Client: The target is a bacterial protein-tyrosine phosphatase: MKKILFVCHGNICRSAMAEFIMKDLVKKEGMEDQFYIESAATSTEEIGNDIYPPAKQKLREKGVPFTRHYARQVTKKDYKLFDVILLMDANNQRNIKHIIPNNPDHKIHLLLDGKNIADPWYTDDFETAYQDILKGCQTWLDRLVWEK

The starting antibody Fv, numbered sequentially along each chain, is: VH: QVQLQQSDAELVKPGASVKISCKASGYTFSGYYIHWAKQKPEQGLEWIGYIALFRDKIKYNEKFKGKATLTADKSSSTAYMQLNSLTSEDSAVYFCKRNGKGHWGQGTTLTVSS VL: DIQMTQSPASLSVSVGETVTITCRASENIFNELAWYQQKQGKSPQLLVYAADNLMDGVPSRFSGSGSGTQYSLKINSLQSEDFGSYYCQHLSYYPYTFGGGTRLEIK

Consultant: Every structure and outcome here comes from a computational prediction, not from a measurement.

Client: What does light F30H, in CDR-L1, do?

Consultant: Predicted binding is far weaker. Light F30 rests against target N95 and H98, with a backbone hydrogen bond to N95. With histidine there, the model cannot place the antibody reliably. The smaller, more polar ring probably covers that helical surface less well. The starting design remains our template.

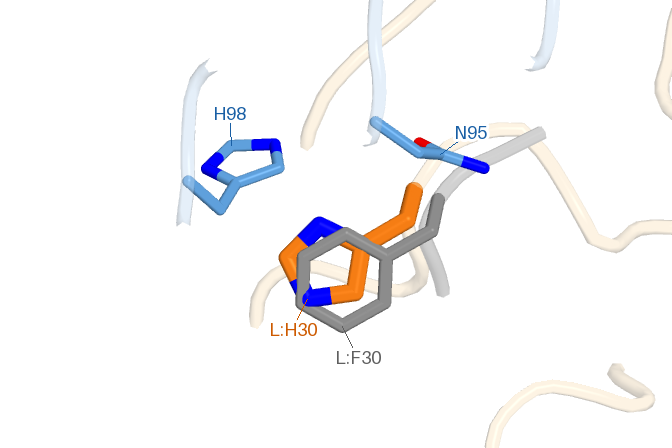
Light F30H is shown beside target N95 and H98, with the old side chain gray, the new one orange and target residues blue. Throughout, dashed lines are the polar contacts of just the one model drawn; the discussion ignores those that don't recur across predictions.

Client: What about heavy F54L, light Y49R and light Y96T together?

Consultant: That design underperforms badly in silico and is dropped. In the template, heavy F54 in CDR-H2 lies against target Y52 and P53. Light Y49, a framework residue, contacts target Y122 and T123 and hydrogen-bonds to the D119 backbone, while light Y96 in CDR-L3 only grazes target E45. The variant has no dependable binding geometry. Losing aromatic surface is a plausible cause, but no single substitution can be blamed.

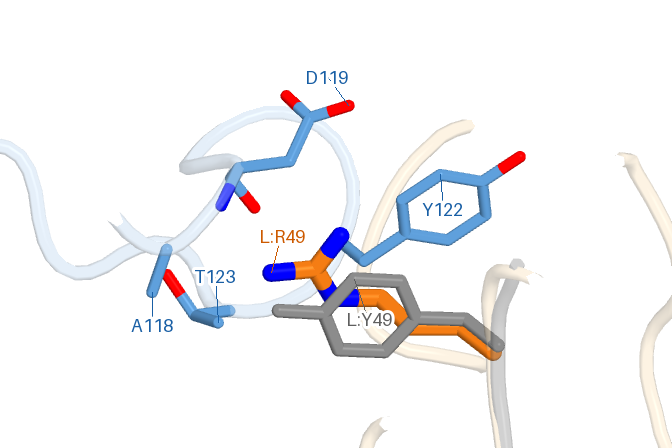
Light Y49R is overlaid on the template's pose, near target A118, D119, Y122 and T123.

Client: How does heavy R55L, in CDR-H2, fare?

Consultant: It is predicted to improve binding, and becomes the template. Arginine forms a salt bridge with target E46 and leans on target N49; leucine keeps only the N49 contact. Elsewhere, heavy H103 gains a hydrogen bond to target D124, while heavy K101 stops packing against that residue. The salt bridge seems dispensable here, perhaps because pairing charges barely repays the cost of stripping away their water. The local contacts alone don't explain the gain.

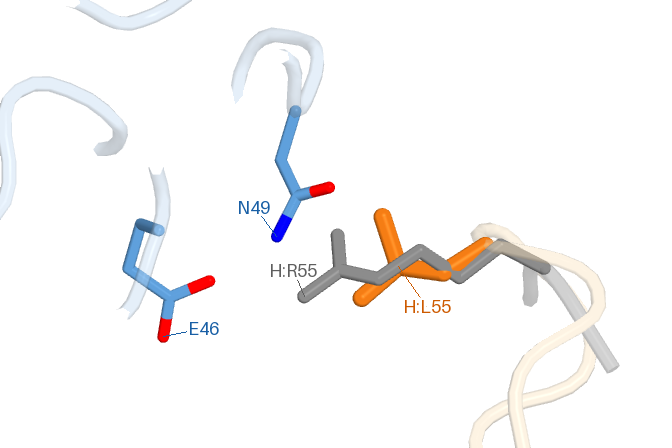
Heavy R55L is shown with target E46 and N49.

Client: And heavy L55T at the same position?

Consultant: Computed binding goes down sharply, so the template keeps leucine. Leucine lies against target N49, whereas the threonine design yields no trustworthy complex. Threonine is short and branches right beside the backbone, so it may miss a surface that both leucine and arginine reach, or it may disturb the loop.

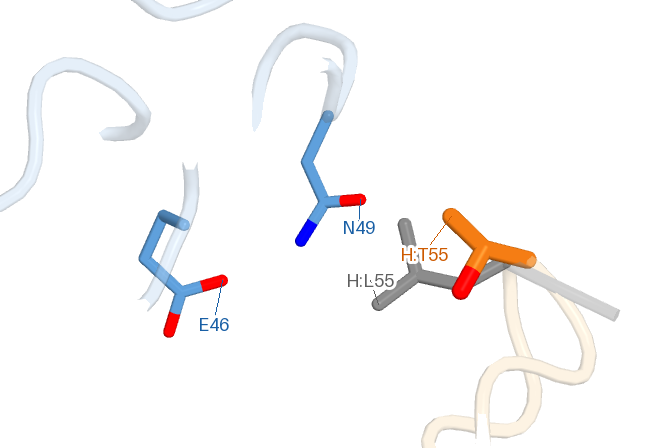
Heavy L55T appears beside target E46 and N49.

Client: What happens with heavy G100K, in CDR-H3?

Consultant: By the model, it is much less likely to bind. In this template, heavy G100 makes a backbone-to-backbone hydrogen bond with target W121. With lysine, the antibody's position becomes uncertain. Glycine allows close approach and unusual backbone angles, so a long side chain may crowd the target loop or reshape CDR-H3. Glycine stays.

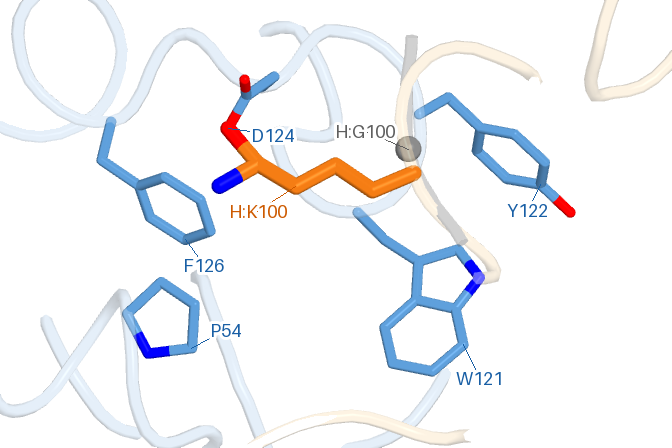
Heavy G100K is shown among target P54, W121, Y122, D124 and F126.

Client: What does heavy G31W, in CDR-H1, give?

Consultant: Much stronger predicted binding, and this design becomes the template. Glycine only skims target Y52, P53 and P54, while tryptophan settles against P53, P54 and Q57. Proline rings make good partners for a flat aromatic face, so the indole probably covers a helical patch that glycine leaves exposed. Unlike heavy position 100, this glycine site appears to have room to fill.

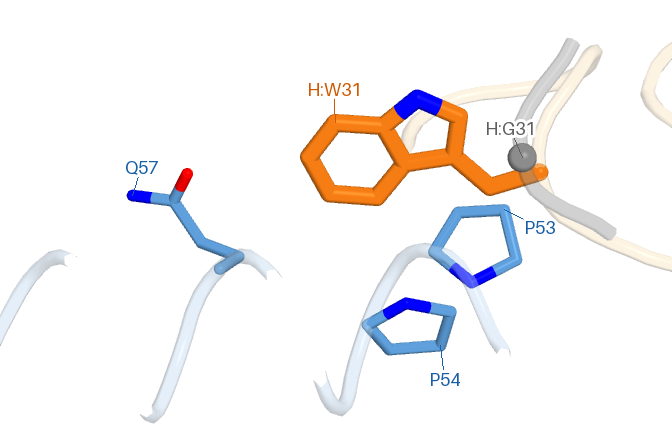
Heavy G31W is shown with target P53, P54 and Q57.

Client: How about light E32S, in CDR-L1?

Consultant: Computed binding is about the same. Glutamate touches target H9 and hydrogen-bonds to it, whereas the shorter serine hardly reaches it. That suggests the bond adds little overall, as can happen when water serves both partners nearly as well. The template keeps light E32.

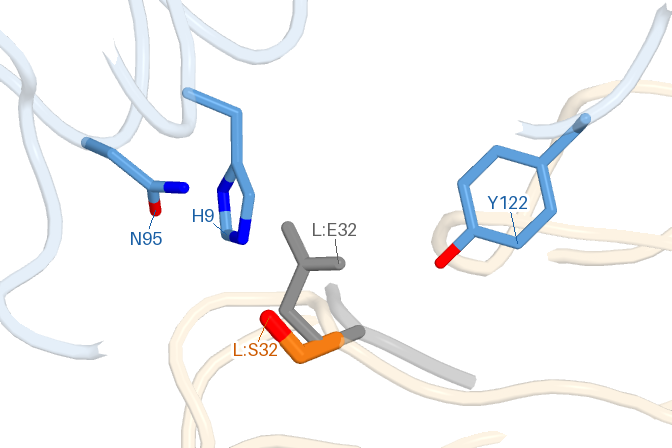
Light E32S appears with target H9, N95 and Y122.

Client: Suppose heavy Y33R is combined with light E32Q and light D52R?

Consultant: The combination is predicted to impair binding and is not kept. In CDR-H1, heavy Y33R trades a hydrogen bond to target E46 for a salt bridge and still contacts target W121. Light E32Q preserves the contact and hydrogen bond with target H9. In CDR-L2, light D52R replaces a salt bridge to target R94 with two positive charges side by side. Light Y49 also loses its bond to the target D119 backbone. Repulsion at R94 is the likeliest culprit, though this design doesn't isolate it.

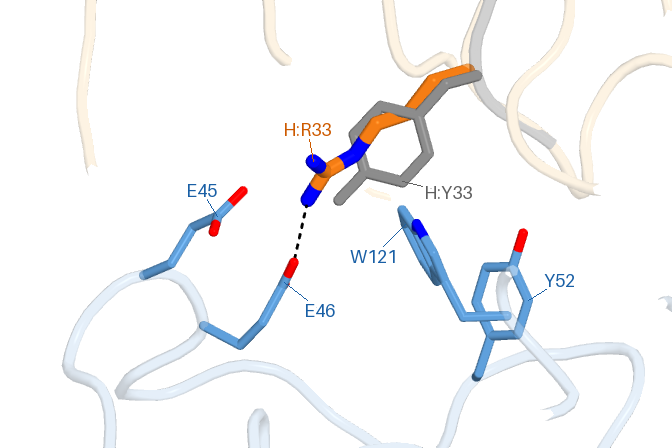
Heavy Y33R is shown with target E45, E46, Y52 and W121.

Client: What comes of heavy I34L, heavy L55R and light Y93R?

Consultant: Together they outperform the template in silico, and all three are carried forward. The restored heavy R55 keeps the contact with target N49, regains the E46 salt bridge and hydrogen-bonds to the D50 backbone. Heavy position 34 in CDR-H1 and light position 93 in CDR-L3 make no consistent target contact before or after, and light Y49 loses its packing against target D119.

It is tempting to credit heavy R55, but replacing it with leucine was favorable earlier. The other two substitutions may act indirectly, through loop shape or charge, or arginine may fit better now that heavy W31 is present. The contacts don't settle it.

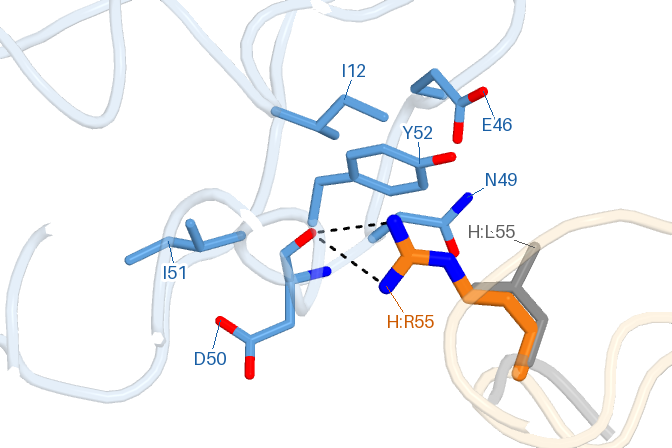
Heavy L55R is shown near target E46, N49, D50 and Y52.

Client: What is the result for light M55L, in CDR-L2?

Consultant: Predicted binding is essentially unchanged. Methionine brushes target Y122, while leucine sits against T123. Light L46 also gains contact with target Y122, light Y49 with target D119, and heavy K101 adds a backbone hydrogen bond to target D124. A longer list of contacts need not mean a better design, and the template retains methionine.

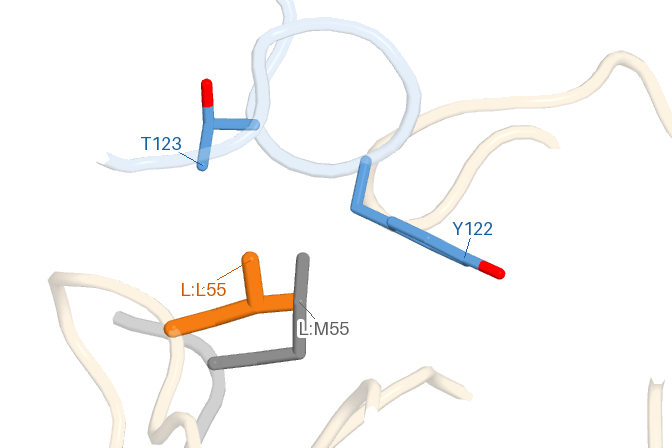
Light M55L appears beside target Y122 and T123.

Client: And heavy Y32P and Y33V with light N31F?

Consultant: Computed binding goes down, so the template stands. Heavy Y32 lies against target Y52 and P54, but proline scarcely meets Y52. Heavy Y33 contacts target Y52 and W121, and valine keeps only W121. In CDR-L1, light N31F extends its contact from target R94 to N91 and N95 as well. CDR-H3 gains backbone hydrogen bonds with target W121 and D124, while heavy R55 and H103 lose their bonds to target D50 and D124, respectively. My inference is that uncovering target Y52 outweighs the gains, although proline could also distort CDR-H1.

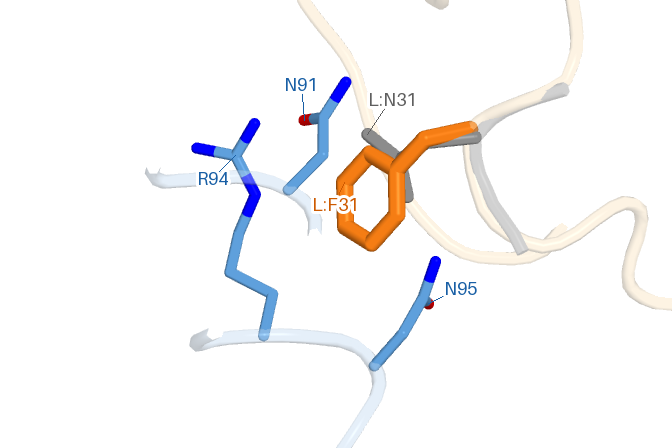
Light N31F is shown with target N91, R94 and N95.

Client: How does a design with heavy W31F, heavy K101Y and light L91F compare?

Consultant: It is far less likely to bind, by the model, and is set aside. Phenylalanine at heavy 31 keeps target P53 but loses the P54 and Q57 contacts that tryptophan makes, and neighboring heavy Y32 comes away from target Y52. Heavy K101Y preserves the backbone bond with target Y122. Light L91F, in CDR-L3, still touches that tyrosine, now joined by light L46. Reduced coverage of the proline patch fits the earlier result for heavy G31W, but the two added rings near target Y122 may contribute too.

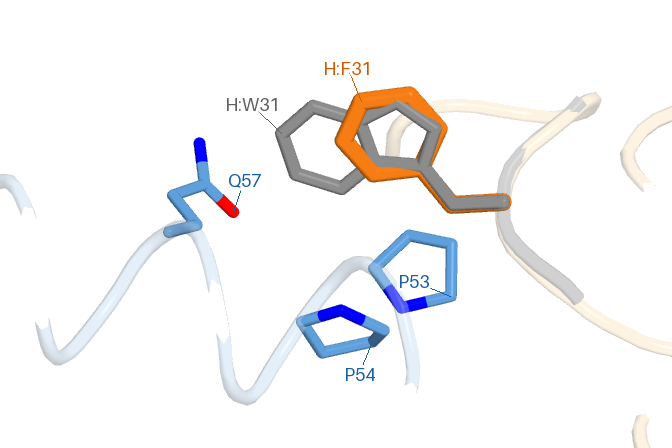
Heavy W31F is shown beside target P53, P54 and Q57.

Client: What about heavy G100R and K101S, plus light N31Q?

Consultant: Predicted binding is weaker, and none of them is adopted. In this template heavy G100 only skirts target W121, Y122 and D124; arginine lies against W121, so a long side chain can be accommodated, at least alongside these other changes. Serine at heavy 101 loses the backbone bond to target Y122, and heavy H103 loses its bond to target D124. Light N31Q shifts from target R94 to N91. Since serine has the same backbone groups as lysine, the lost Y122 bond suggests that CDR-H3 has moved.

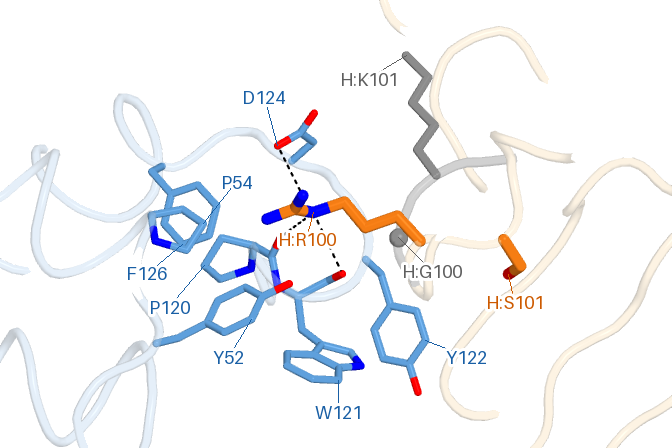
Heavy G100R and K101S appear near target Y52, W121, Y122 and D124.

Client: What does light Y49G do by itself?

Consultant: It is predicted to impair binding severely, so tyrosine stays. Its ring rests on target Y122 and T123, while glycine retains only a faint contact with Y122. Heavy H103 also loses its bond to target D124. New hydrogen bonds from light N31 to target N91 and from light E32 to target Y122 don't compensate. This framework ring appears to be an important support for the target loop.

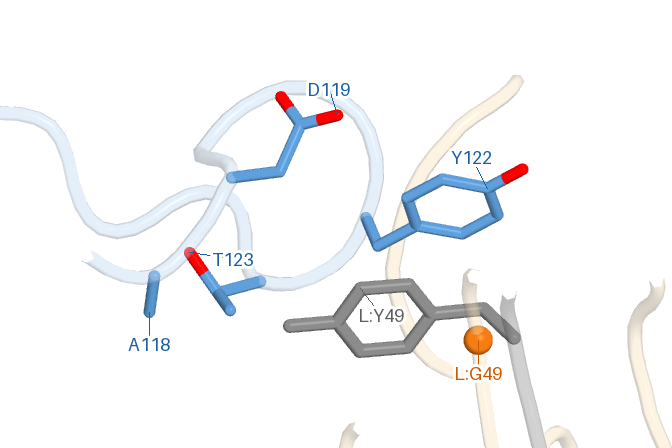
Light Y49G is shown with target A118, D119, Y122 and T123.

Client: And light S92A, in CDR-L3?

Consultant: It performs about as well as the template in silico. Serine and alanine both make only glancing contact with target E45, and light Y49 regains contact with target D119. The hydroxyl seems to matter little here, and the substitution is not carried forward.

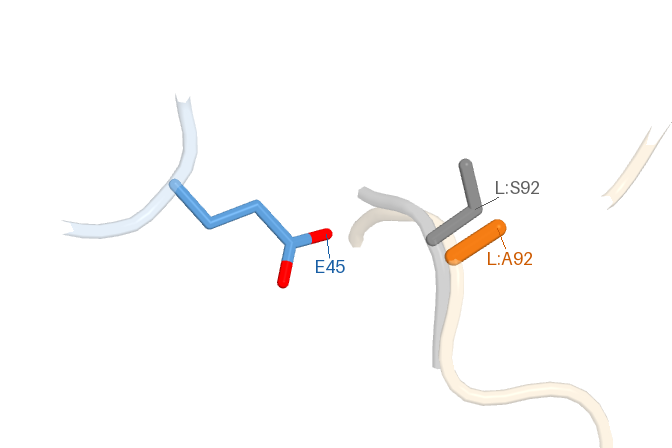
Light S92A appears beside target E45.

Client: Which design comes out best overall?

Consultant: The one carrying heavy G31W, heavy I34L and light Y93R, with heavy position 55 back at its original arginine. Its predicted binding is far stronger than the starting design's, and the model is confident in its interface.

Its sequence is: VH: QVQLQQSDAELVKPGASVKISCKASGYTFSWYYLHWAKQKPEQGLEWIGYIALFRDKIKYNEKFKGKATLTADKSSSTAYMQLNSLTSEDSAVYFCKRNGKGHWGQGTTLTVSS VL: DIQMTQSPASLSVSVGETVTITCRASENIFNELAWYQQKQGKSPQLLVYAADNLMDGVPSRFSGSGSGTQYSLKINSLQSEDFGSYYCQHLSRYPYTFGGGTRLEIK

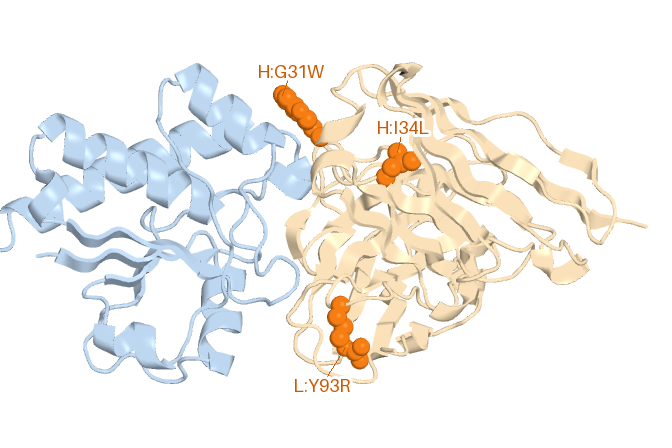
The final complex is shown with the target pale blue, the antibody pale orange and the side chains that differ from the start as orange spheres.

Client: What does this target want from a binder?

Consultant: The predictions favor aromatic cover on three patches: tryptophan at heavy 31 over target P53, P54 and Q57, tyrosine at light 49 against target Y122 and T123, and phenylalanine at light 30 against target N95 and H98. Each is supported by a single substitution, as is glycine at heavy 100 beside target W121. Heavy 55 suits leucine or arginine, both of which reach target N49.

With less certainty, because the substitutions come in groups, the predictions favor rings at heavy 32, 33 and 54 around target Y52, an acid at light 52 facing target R94, and a CDR-H3 shape that keeps the heavy 101 backbone bonded to target Y122. Light 32, 55 and 92 tolerate the single changes tried.

They argue against shrinking the key rings, placing threonine at heavy 55, adding a long basic side chain at heavy 100 and, probably, putting positive charge beside target R94. Extra hydrogen bonds do not rescue predicted binding in the designs that give up aromatic cover.